Designing an antibody against holo-[acyl-carrier-protein] synthase

The target is holo-[acyl-carrier-protein] synthase from Clostridium perfringens: MIIGIGVDIIEIERVRQAIQNNKNFLSKLFTEREIDYFISRNMNSEVIAGNFAAKEAVSKALGTGIRGFSFKDIEILRNELGKPEVILHNGANLIGNKLVENNNSLRVHLSISHNNSSAIAYSVLEGEYYGNM

The starting binder is an antibody Fv: VH: QVQLVQSGAEVKKPGASVKVSCKASGYTFLKYILNWMRQAPGQGLEWMGWIIPGSRYYTYADKFQGRVTFTLDTSISTAYMELSRLRSDDTAVYYCARSHPYYRYLEYWGQGTLVTVSS VL: DVVMTQSPLSLPVTLGQPASISCRSSQSLERKNIANKFHWYLQKPGQSPQLLIYLISKRASGVPDRFSGSGSGTDFTLKISRVEAEDVGVYYCMQQPFIRYTFGQGTKLEIK

A model of the two together, with the target as the first chain:
Amino acid sequence: MIIGIGVDIIEIERVRQAIQNNKNFLSKLFTEREIDYFISRNMNSEVIAGNFAAKEAVSKALGTGIRGFSFKDIEILRNELGKPEVILHNGANLIGNKLVENNNSLRVHLSISHNNSSAIAYSVLEGEYYGNM
Amino acid sequence: QVQLVQSGAEVKKPGASVKVSCKASGYTFLKYILNWMRQAPGQGLEWMGWIIPGSRYYTYADKFQGRVTFTLDTSISTAYMELSRLRSDDTAVYYCARSHPYYRYLEYWGQGTLVTVSS
Amino acid sequence: DVVMTQSPLSLPVTLGQPASISCRSSQSLERKNIANKFHWYLQKPGQSPQLLIYLISKRASGVPDRFSGSGSGTDFTLKISRVEAEDVGVYYCMQQPFIRYTFGQGTKLEIK
Repeated sequence: MIIGIGVDIIEIERVRQAIQNNKNFLSKLFTEREIDYFISRNMNSEVIAGNFAAKEAVSKALGTGIRGFSFKDIEILRNELGKPEVILHNGANLIGNKLVENNNSLRVHLSISHNNSSAIAYSVLEGEYYGNM
Repeated sequence: QVQLVQSGAEVKKPGASVKVSCKASGYTFLKYILNWMRQAPGQGLEWMGWIIPGSRYYTYADKFQGRVTFTLDTSISTAYMELSRLRSDDTAVYYCARSHPYYRYLEYWGQGTLVTVSS
Repeated sequence: DVVMTQSPLSLPVTLGQPASISCRSSQSLERKNIANKFHWYLQKPGQSPQLLIYLISKRASGVPDRFSGSGSGTDFTLKISRVEAEDVGVYYCMQQPFIRYTFGQGTKLEIK
């Protein structure tokens, strides 16, 4: 059962400028694991912008925006196949769990794409019943 | 074969600036993190910061913020470290070194550049 | 603000005897699904530092098997099973989990 959707688009140049103009931009908004991933991707602004858009898209899908938790509490990593994975921490996890009924699990789906100028992320929240497993 | 060749020793007066070069060869210059370290006489290694030539992302250690500037000439695969408002305690051997892209160890080091700051 | 503390800072050793150097970080930098980026370097007299051990326990190319590294959490150890004259120098631990690189103070190994 779909319980939320969110989309976000951001200009890559805006992200590039934020990185240049504020030395704390990355450390304020991204986890250590996310920053490690960005370094392995040569600090590519398209990749960083994609993760930024992804956090925004997930926060919109939760129905709150960034409210009651920090930007870091929505962590965007990659699996072995390179597919984005969402991990909710602290307040974001609590909000996500409140969106599903007892005996349901929250699934967070995420897709990220970009062109030369913009990054877009799309998130779908899904409740899945697991009570007889 | 990966090499990092640095500019020669320099003698500077307090208040001056120094610019040390690090010329890379044997690899794709744009794709690897380049670090700067220094070592004062009889002292340990001190990390100054790093730069990624391809994205031009850079970071400086807090101690050097406001005095150090990293620049590049990608046409000759060369990185520069400029340190301004020199003091006598900036006397050190300065090193560049390339990081492994995933494990971040410093496998390839320049030969070092002695900078002496004296009146 | 990770601090790497080496012990001892000075290590006189008789040729052919074992040596052990410890390095303690002020906090664990282990992270799920990220290799712990803990490394050892040797700086021989008059030379640039050289990579000795990477990822806690892996020997760099050309490093003899008398060198071994181990550790987890906040505690790491470099061992030399039989010290040779060419092992003289200063040993540094280093860790980099994120943006900043942090070196230990160094351990000077000397032949007594």

Heavy- and light-chain residues carry the prefixes H: and L: and are numbered sequentially along each chain; unprefixed residues belong to the target. The site combines charged helical residues (Glu32, Arg33, Asp36), hydrophobic ones (Ile19, Leu26, Ile35, Ile39) and a loop bearing Asn42 and Met43. None of these antibodies has been made or assayed, so every structure and outcome is a prediction.

The first variant puts arginine in place of H:Trp50, which rests on Ile39 and Met43, and leucine in place of H:Tyr57, which covers Ile19, Leu26 and Met43. Predicted affinity falls sharply. No reliable binding pose emerges, perhaps because a charge and a smaller side chain replace aromatic rings poorly on this hydrophobic surface.

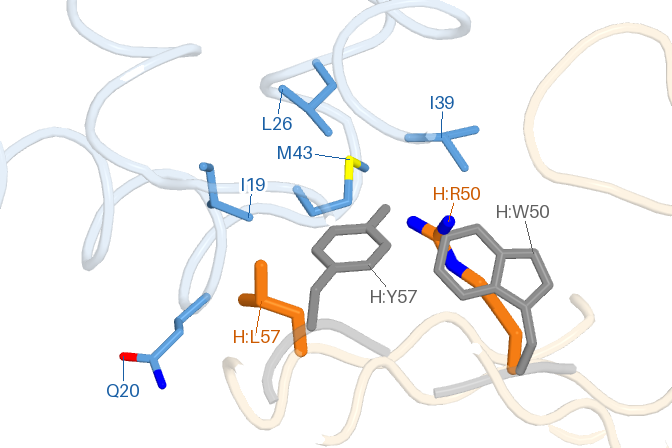
H:Arg50 and H:Leu57 are overlaid on the earlier pose near Ile19, Ile39 and Met43, with old side chains gray, new ones orange and target residues blue. Each close-up shows one of several predicted models, with close polar atoms joined by dashes; the text follows the consensus of the predictions, so the two can differ.

Next come threonine in place of H:Tyr103, proline in place of H:Arg104 and leucine in place of L:Ile34. The tyrosine has no stable contact, and the isoleucine lies against Arg33 and Asp36. The arginine forms a salt bridge with Asp36, hydrogen-bonds to its backbone and leans on Ile39. Predicted affinity decreases greatly. Neither threonine nor proline engages the target, leucine only grazes Glu32, and the L:Arg31 salt bridge to Glu32 disappears. Losing the hold on Asp36 probably contributes.

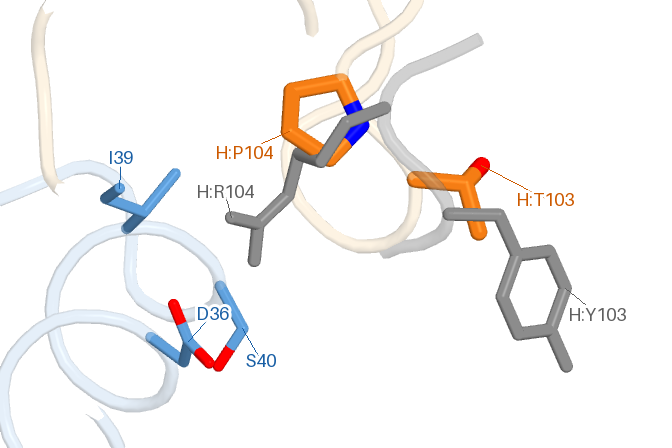
H:Thr103 and H:Pro104 are shown with Asp36, Ile39 and Ser40.

The third variant has valine in place of H:Ile52, which contacts Asn42 and Met43, glutamine in place of the noncontacting L:Asn36, and leucine in place of L:Pro97, which brushes Asp36. Predicted affinity rises, and this becomes the best design so far. Valine keeps the same partners and the other two make no lasting contact, so the contacts leave the gain unexplained.

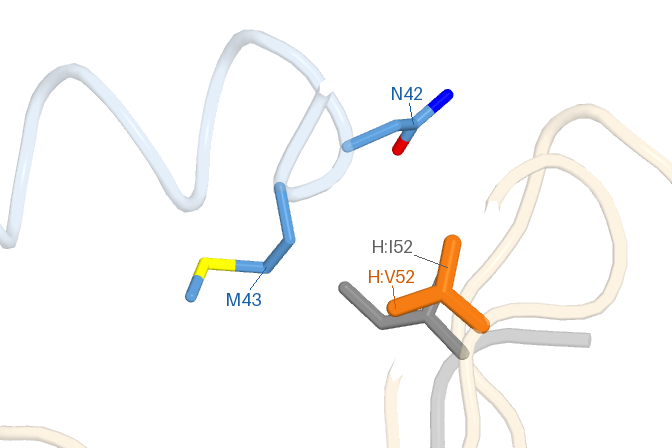
Valine in place of H:Ile52 appears beside Asn42 and Met43.

On that background, methionine goes in place of H:Ile33, which skims Ile39, and proline in place of H:Arg104, the partner of Asp36. Predicted affinity falls. Methionine makes a backbone hydrogen bond to Asn42, while H:Ser55 loses its own bond to that residue. Proline touches Ile39 but cannot pair with Asp36, a likely cost.

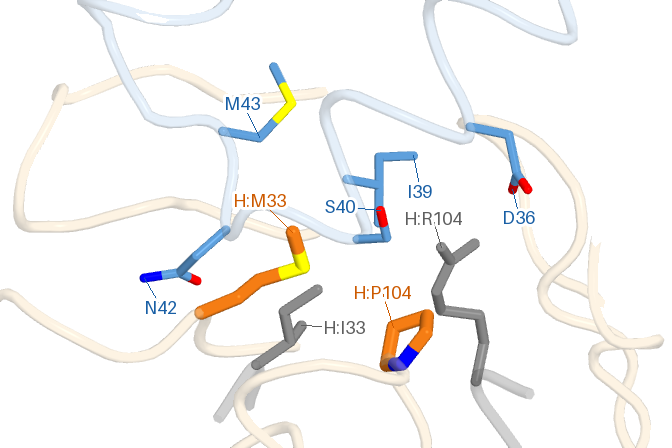
H:Met33 and H:Pro104 are drawn with Asp36, Ile39 and Asn42.

Now consider phenylalanine in place of H:Tyr57, currently against Ile19 and Met43, with asparagine in place of L:Lys58, which has no target partner. Predicted affinity increases, and both substitutions are carried forward. Phenylalanine keeps those contacts and, in this model, reaches Leu26. A ring without a hydroxyl may suit the nonpolar patch better, though either substitution could be responsible.

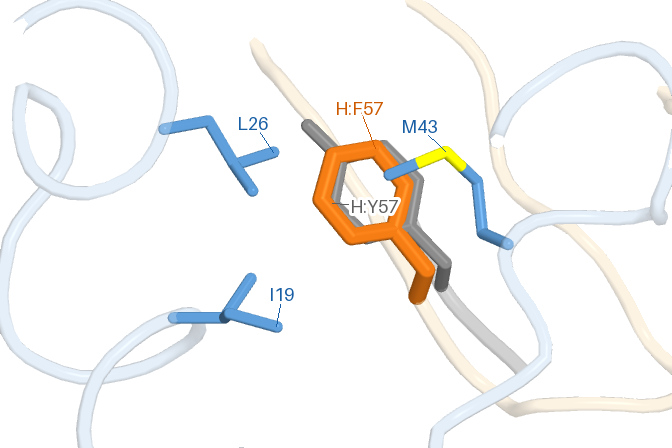
Phenylalanine in place of H:Tyr57 is shown with Ile19, Leu26 and Met43.

The next variant alters residues that lack steady target contacts: alanine in place of H:Gly54, asparagine in place of H:His100 and aspartate in place of H:Glu107. Predicted affinity rises, so all three join the best design so far. Only alanine meets the target, at Asn42. Its methyl group may fill a small gap, but indirect effects of the others remain possible.

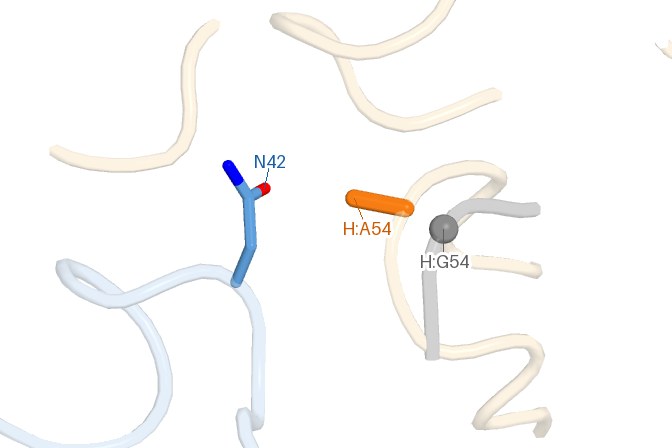
Alanine in place of H:Gly54 appears beside Asn42.

Take arginine in place of H:Tyr102, glycine in place of L:Phe98 and leucine in place of L:Ile99. The tyrosine sits on Ser40, the phenylalanine on Glu32 and Asp36, and the isoleucine on Ile35. Predicted affinity is essentially unchanged, and the variant is set aside. Arginine and glycine make only glancing contacts, whereas leucine spans Leu26, Ile35 and Ile39, so gains may offset losses.

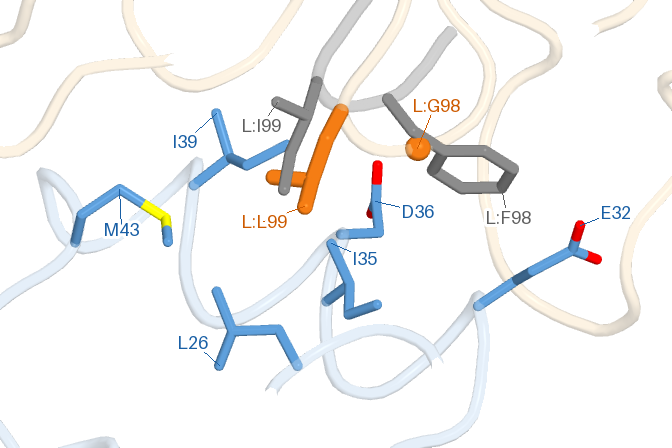
L:Gly98 and L:Leu99 are shown with Leu26, Glu32, Ile35, Asp36 and Ile39.

Another variant carries aspartate in place of H:Lys31, which grazes Asn42, threonine in place of H:Arg104, which holds Asp36 and Ile39, and leucine in place of L:Ile34, which meets Arg33 and Asp36. There is a large decrease in predicted affinity. Aspartate and threonine find no partner, and leucine retains only Arg33. L:Arg31 now pairs with Asp36, apparently without making up for the losses.

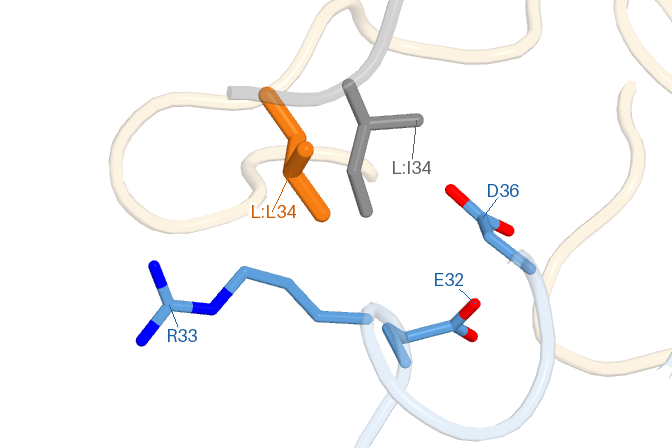
Leucine in place of L:Ile34 is drawn with Glu32, Arg33 and Asp36.

Next are valine in place of H:Leu30, aspartate in place of H:Ser55 and asparagine in place of L:Arg100. The leucine brushes Asn42, the serine hydrogen-bonds to that residue's backbone, and the arginine lies near the likewise positive Lys23. Predicted affinity decreases. Valine still brushes Asn42, the like-charge pairing is gone, and aspartate gains a salt bridge to Arg16 and hydrogen bonds to Ser45. These may not repay the lost Asn42 bond and the cost of stripping water from a carboxylate.

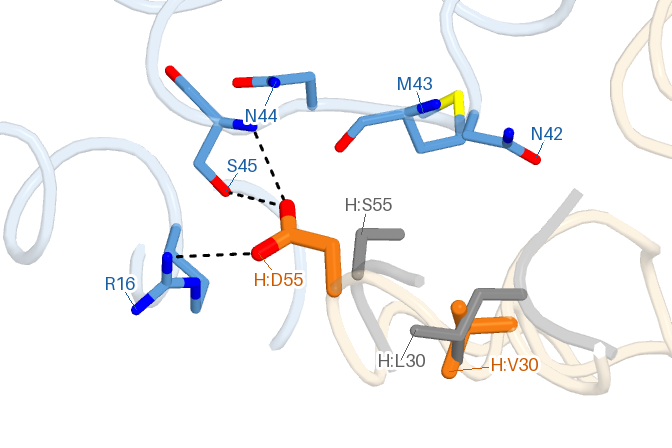
H:Val30 and H:Asp55 appear with Arg16, Asn42 and Ser45.

The tenth variant combines tryptophan in place of H:Phe57, on Ile19 and Met43, threonine in place of H:Arg104, on Asp36 and Ile39, and glycine in place of L:Asn33, at the edge of Arg33. Here predicted affinity falls. Tryptophan adds contact with Gln20 and glycine still skims Arg33, but threonine leaves the target. The missing arginine is a plausible cause and obscures the larger ring's own effect.

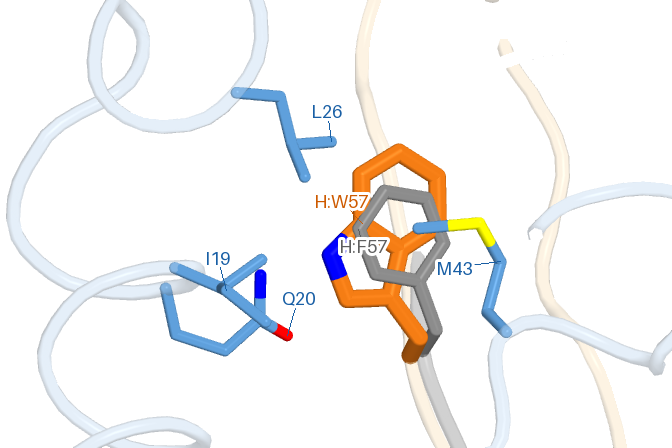
Tryptophan in place of H:Phe57 is shown with Ile19, Gln20 and Met43.

Now put histidine in place of H:Lys31, valine in place of H:Ser55 and isoleucine in place of H:Phe57. The old residues respectively graze Asn42, bond to its backbone, and cover Ile19 and Met43. Predicted affinity falls steeply, and the antibody cannot be placed with confidence. Valine lacks the bonding hydroxyl and isoleucine the broad ring; either loss could matter.

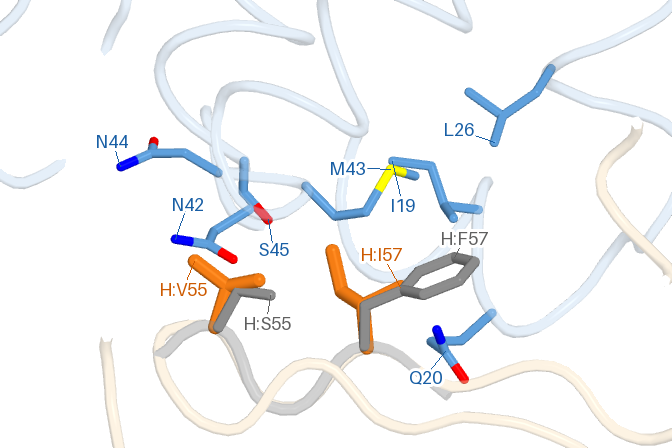
H:Val55 and H:Ile57 are overlaid on the earlier pose near Ile19, Asn42 and Met43.

A light-chain variant has leucine in place of both L:Ile34, against Arg33 and Asp36, and L:Ile99, against Ile35. Predicted affinity holds roughly level, and neither substitution is kept. The contacts persist, with L:Leu99 also reaching Ile39, which suggests that both positions tolerate this change in branching.

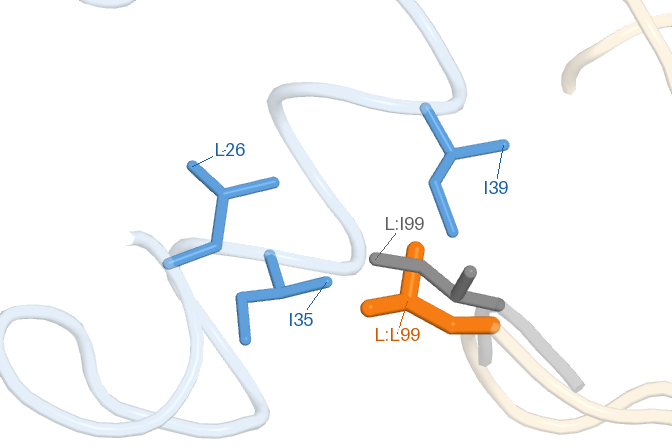
Leucine in place of L:Ile99 appears with Leu26, Ile35 and Ile39.

Then come threonine in place of H:Leu30, which skims Asn42, arginine in place of L:Lys37, which forms a salt bridge with Asp36, and tryptophan in place of L:Phe98, which rests on Glu32 and Asp36. Predicted affinity decreases sharply. Arginine keeps the bridge, threonine gains a backbone hydrogen bond to Asn42, and tryptophan lies on Arg33. However, the antibody shifts, parting H:Trp50 from Met43 and H:Phe57 from Ile19 and breaking the H:Ser55 bond. Added bulk may be displacing it.

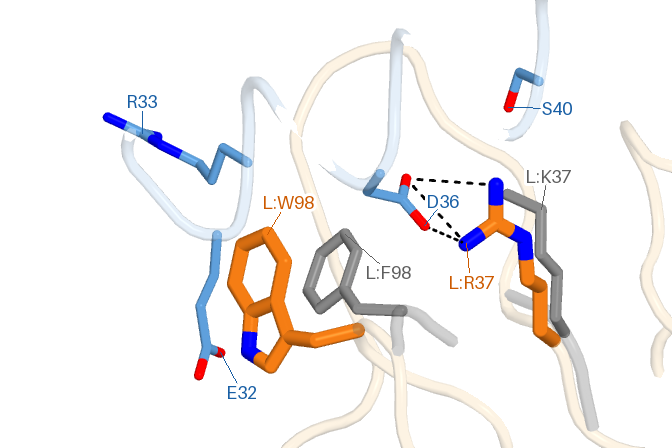
L:Arg37 and L:Trp98 are shown near Glu32, Arg33 and Asp36, with the previous binder overlaid on the new pose.

The following variant uses lysine in place of H:Arg104, on Asp36 and Ile39, histidine in place of L:Lys32, which brushes Arg33, and glutamine in place of L:Ile34, on Arg33 and Asp36. The result is a large fall in predicted affinity. Lysine preserves the salt bridge and Ile39 contact but not the backbone hydrogen bond. Histidine disengages, glutamine scarcely reaches Asp36, and the salt bridges from L:Arg31 to Glu32 and H:Asp62 to Lys23 vanish. Charge alone may be insufficient at H:104, although the light-chain substitutions could matter as much.

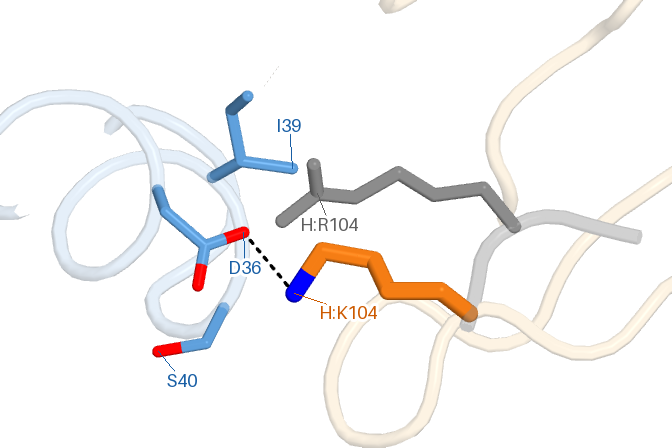
Lysine in place of H:Arg104 is drawn with Asp36, Ile39 and Ser40.

Consider aspartate in place of H:Pro101, which contacts Ser40 and Asn42, valine in place of L:Ile34, on Arg33 and Asp36, and phenylalanine in place of L:Arg100, near Lys23. Predicted affinity decreases greatly. Aspartate lies on Ile39, valine keeps only Arg33, and phenylalanine meets Lys23. H:Tyr102 also leaves Ser40, and H:Arg104 loses its bond to the Asp36 backbone. A charge against hydrophobic Ile39 may disturb this heavy-chain loop.

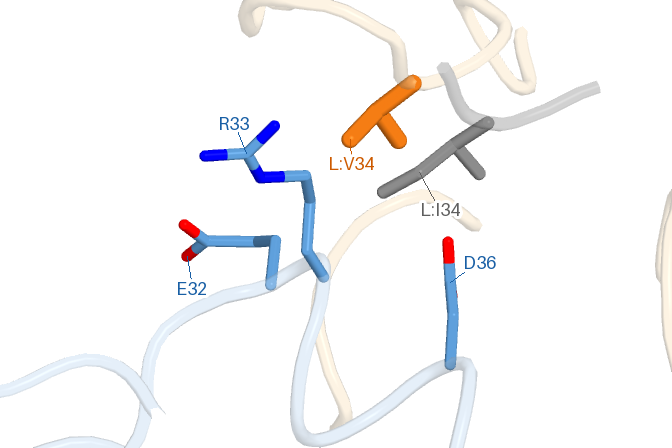
Valine in place of L:Ile34 appears with Glu32, Arg33 and Asp36.

A further variant has tyrosine in place of H:Phe57, on Ile19 and Met43, threonine in place of H:Tyr102, on Ser40, and proline in place of L:Arg100, near Lys23. Predicted affinity falls. Tyrosine keeps the ring's contacts, threonine hardly reaches Ser40, and proline has no partner. Packing of L:Arg31 on Glu32 and L:Ile99 on Ile35 is also lost, so the cost may be spread across the interface.

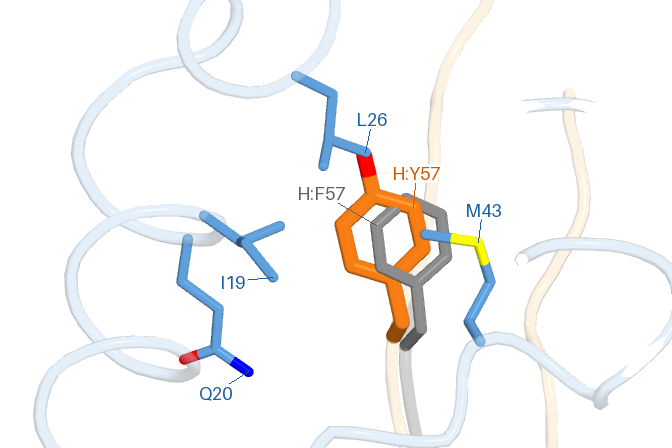
Tyrosine in place of H:Phe57 is shown with Ile19, Leu26 and Met43.

The best design overall is the sixth variant, which carries H:Val52, H:Ala54, H:Phe57, H:Asn100, H:Asp107, L:Gln36, L:Asn58 and L:Leu97. Its predicted affinity is far above that of the start, and its interface is modelled with confidence.

Its sequence is: VH: QVQLVQSGAEVKKPGASVKVSCKASGYTFLKYILNWMRQAPGQGLEWMGWIVPASRFYTYADKFQGRVTFTLDTSISTAYMELSRLRSDDTAVYYCARSNPYYRYLDYWGQGTLVTVSS VL: DVVMTQSPLSLPVTLGQPASISCRSSQSLERKNIAQKFHWYLQKPGQSPQLLIYLISNRASGVPDRFSGSGSGTDFTLKISRVEAEDVGVYYCMQQLFIRYTFGQGTKLEIK

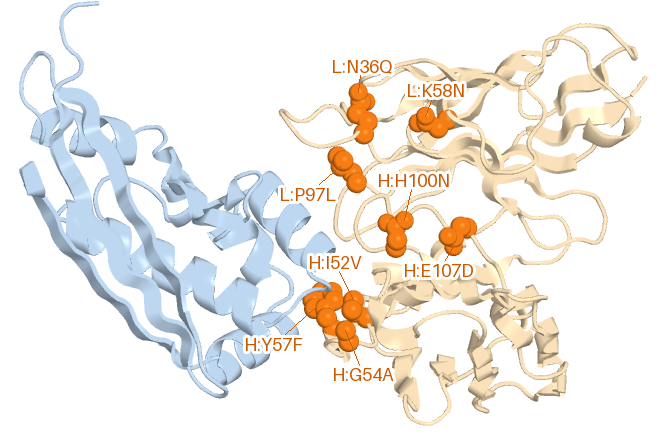
The final complex shows the target in pale blue and the binder in pale orange, with side chains that differ from the start as orange spheres.

For this target, the predictions favor aromatic cover over Ile19, Ile39 and Met43, supplied by H:Trp50 and H:Phe57. They favor positive partners for the acidic helical residues: H:Arg104 and L:Lys37 at Asp36, and L:Arg31 at Glu32. Beside Asn42 they favor small side chains, with H:Ala54 packing and H:Ser55 hydrogen-bonding, while isoleucine or leucine serves at L:34 and L:99.

Because the substitutions come in groups, the warnings are inferences. The predictions disfavor variants that replace H:Arg104 or H:Ser55, remove the ring at H:57, put charge at H:50 or H:101, or enlarge L:Lys37 and L:Phe98 together.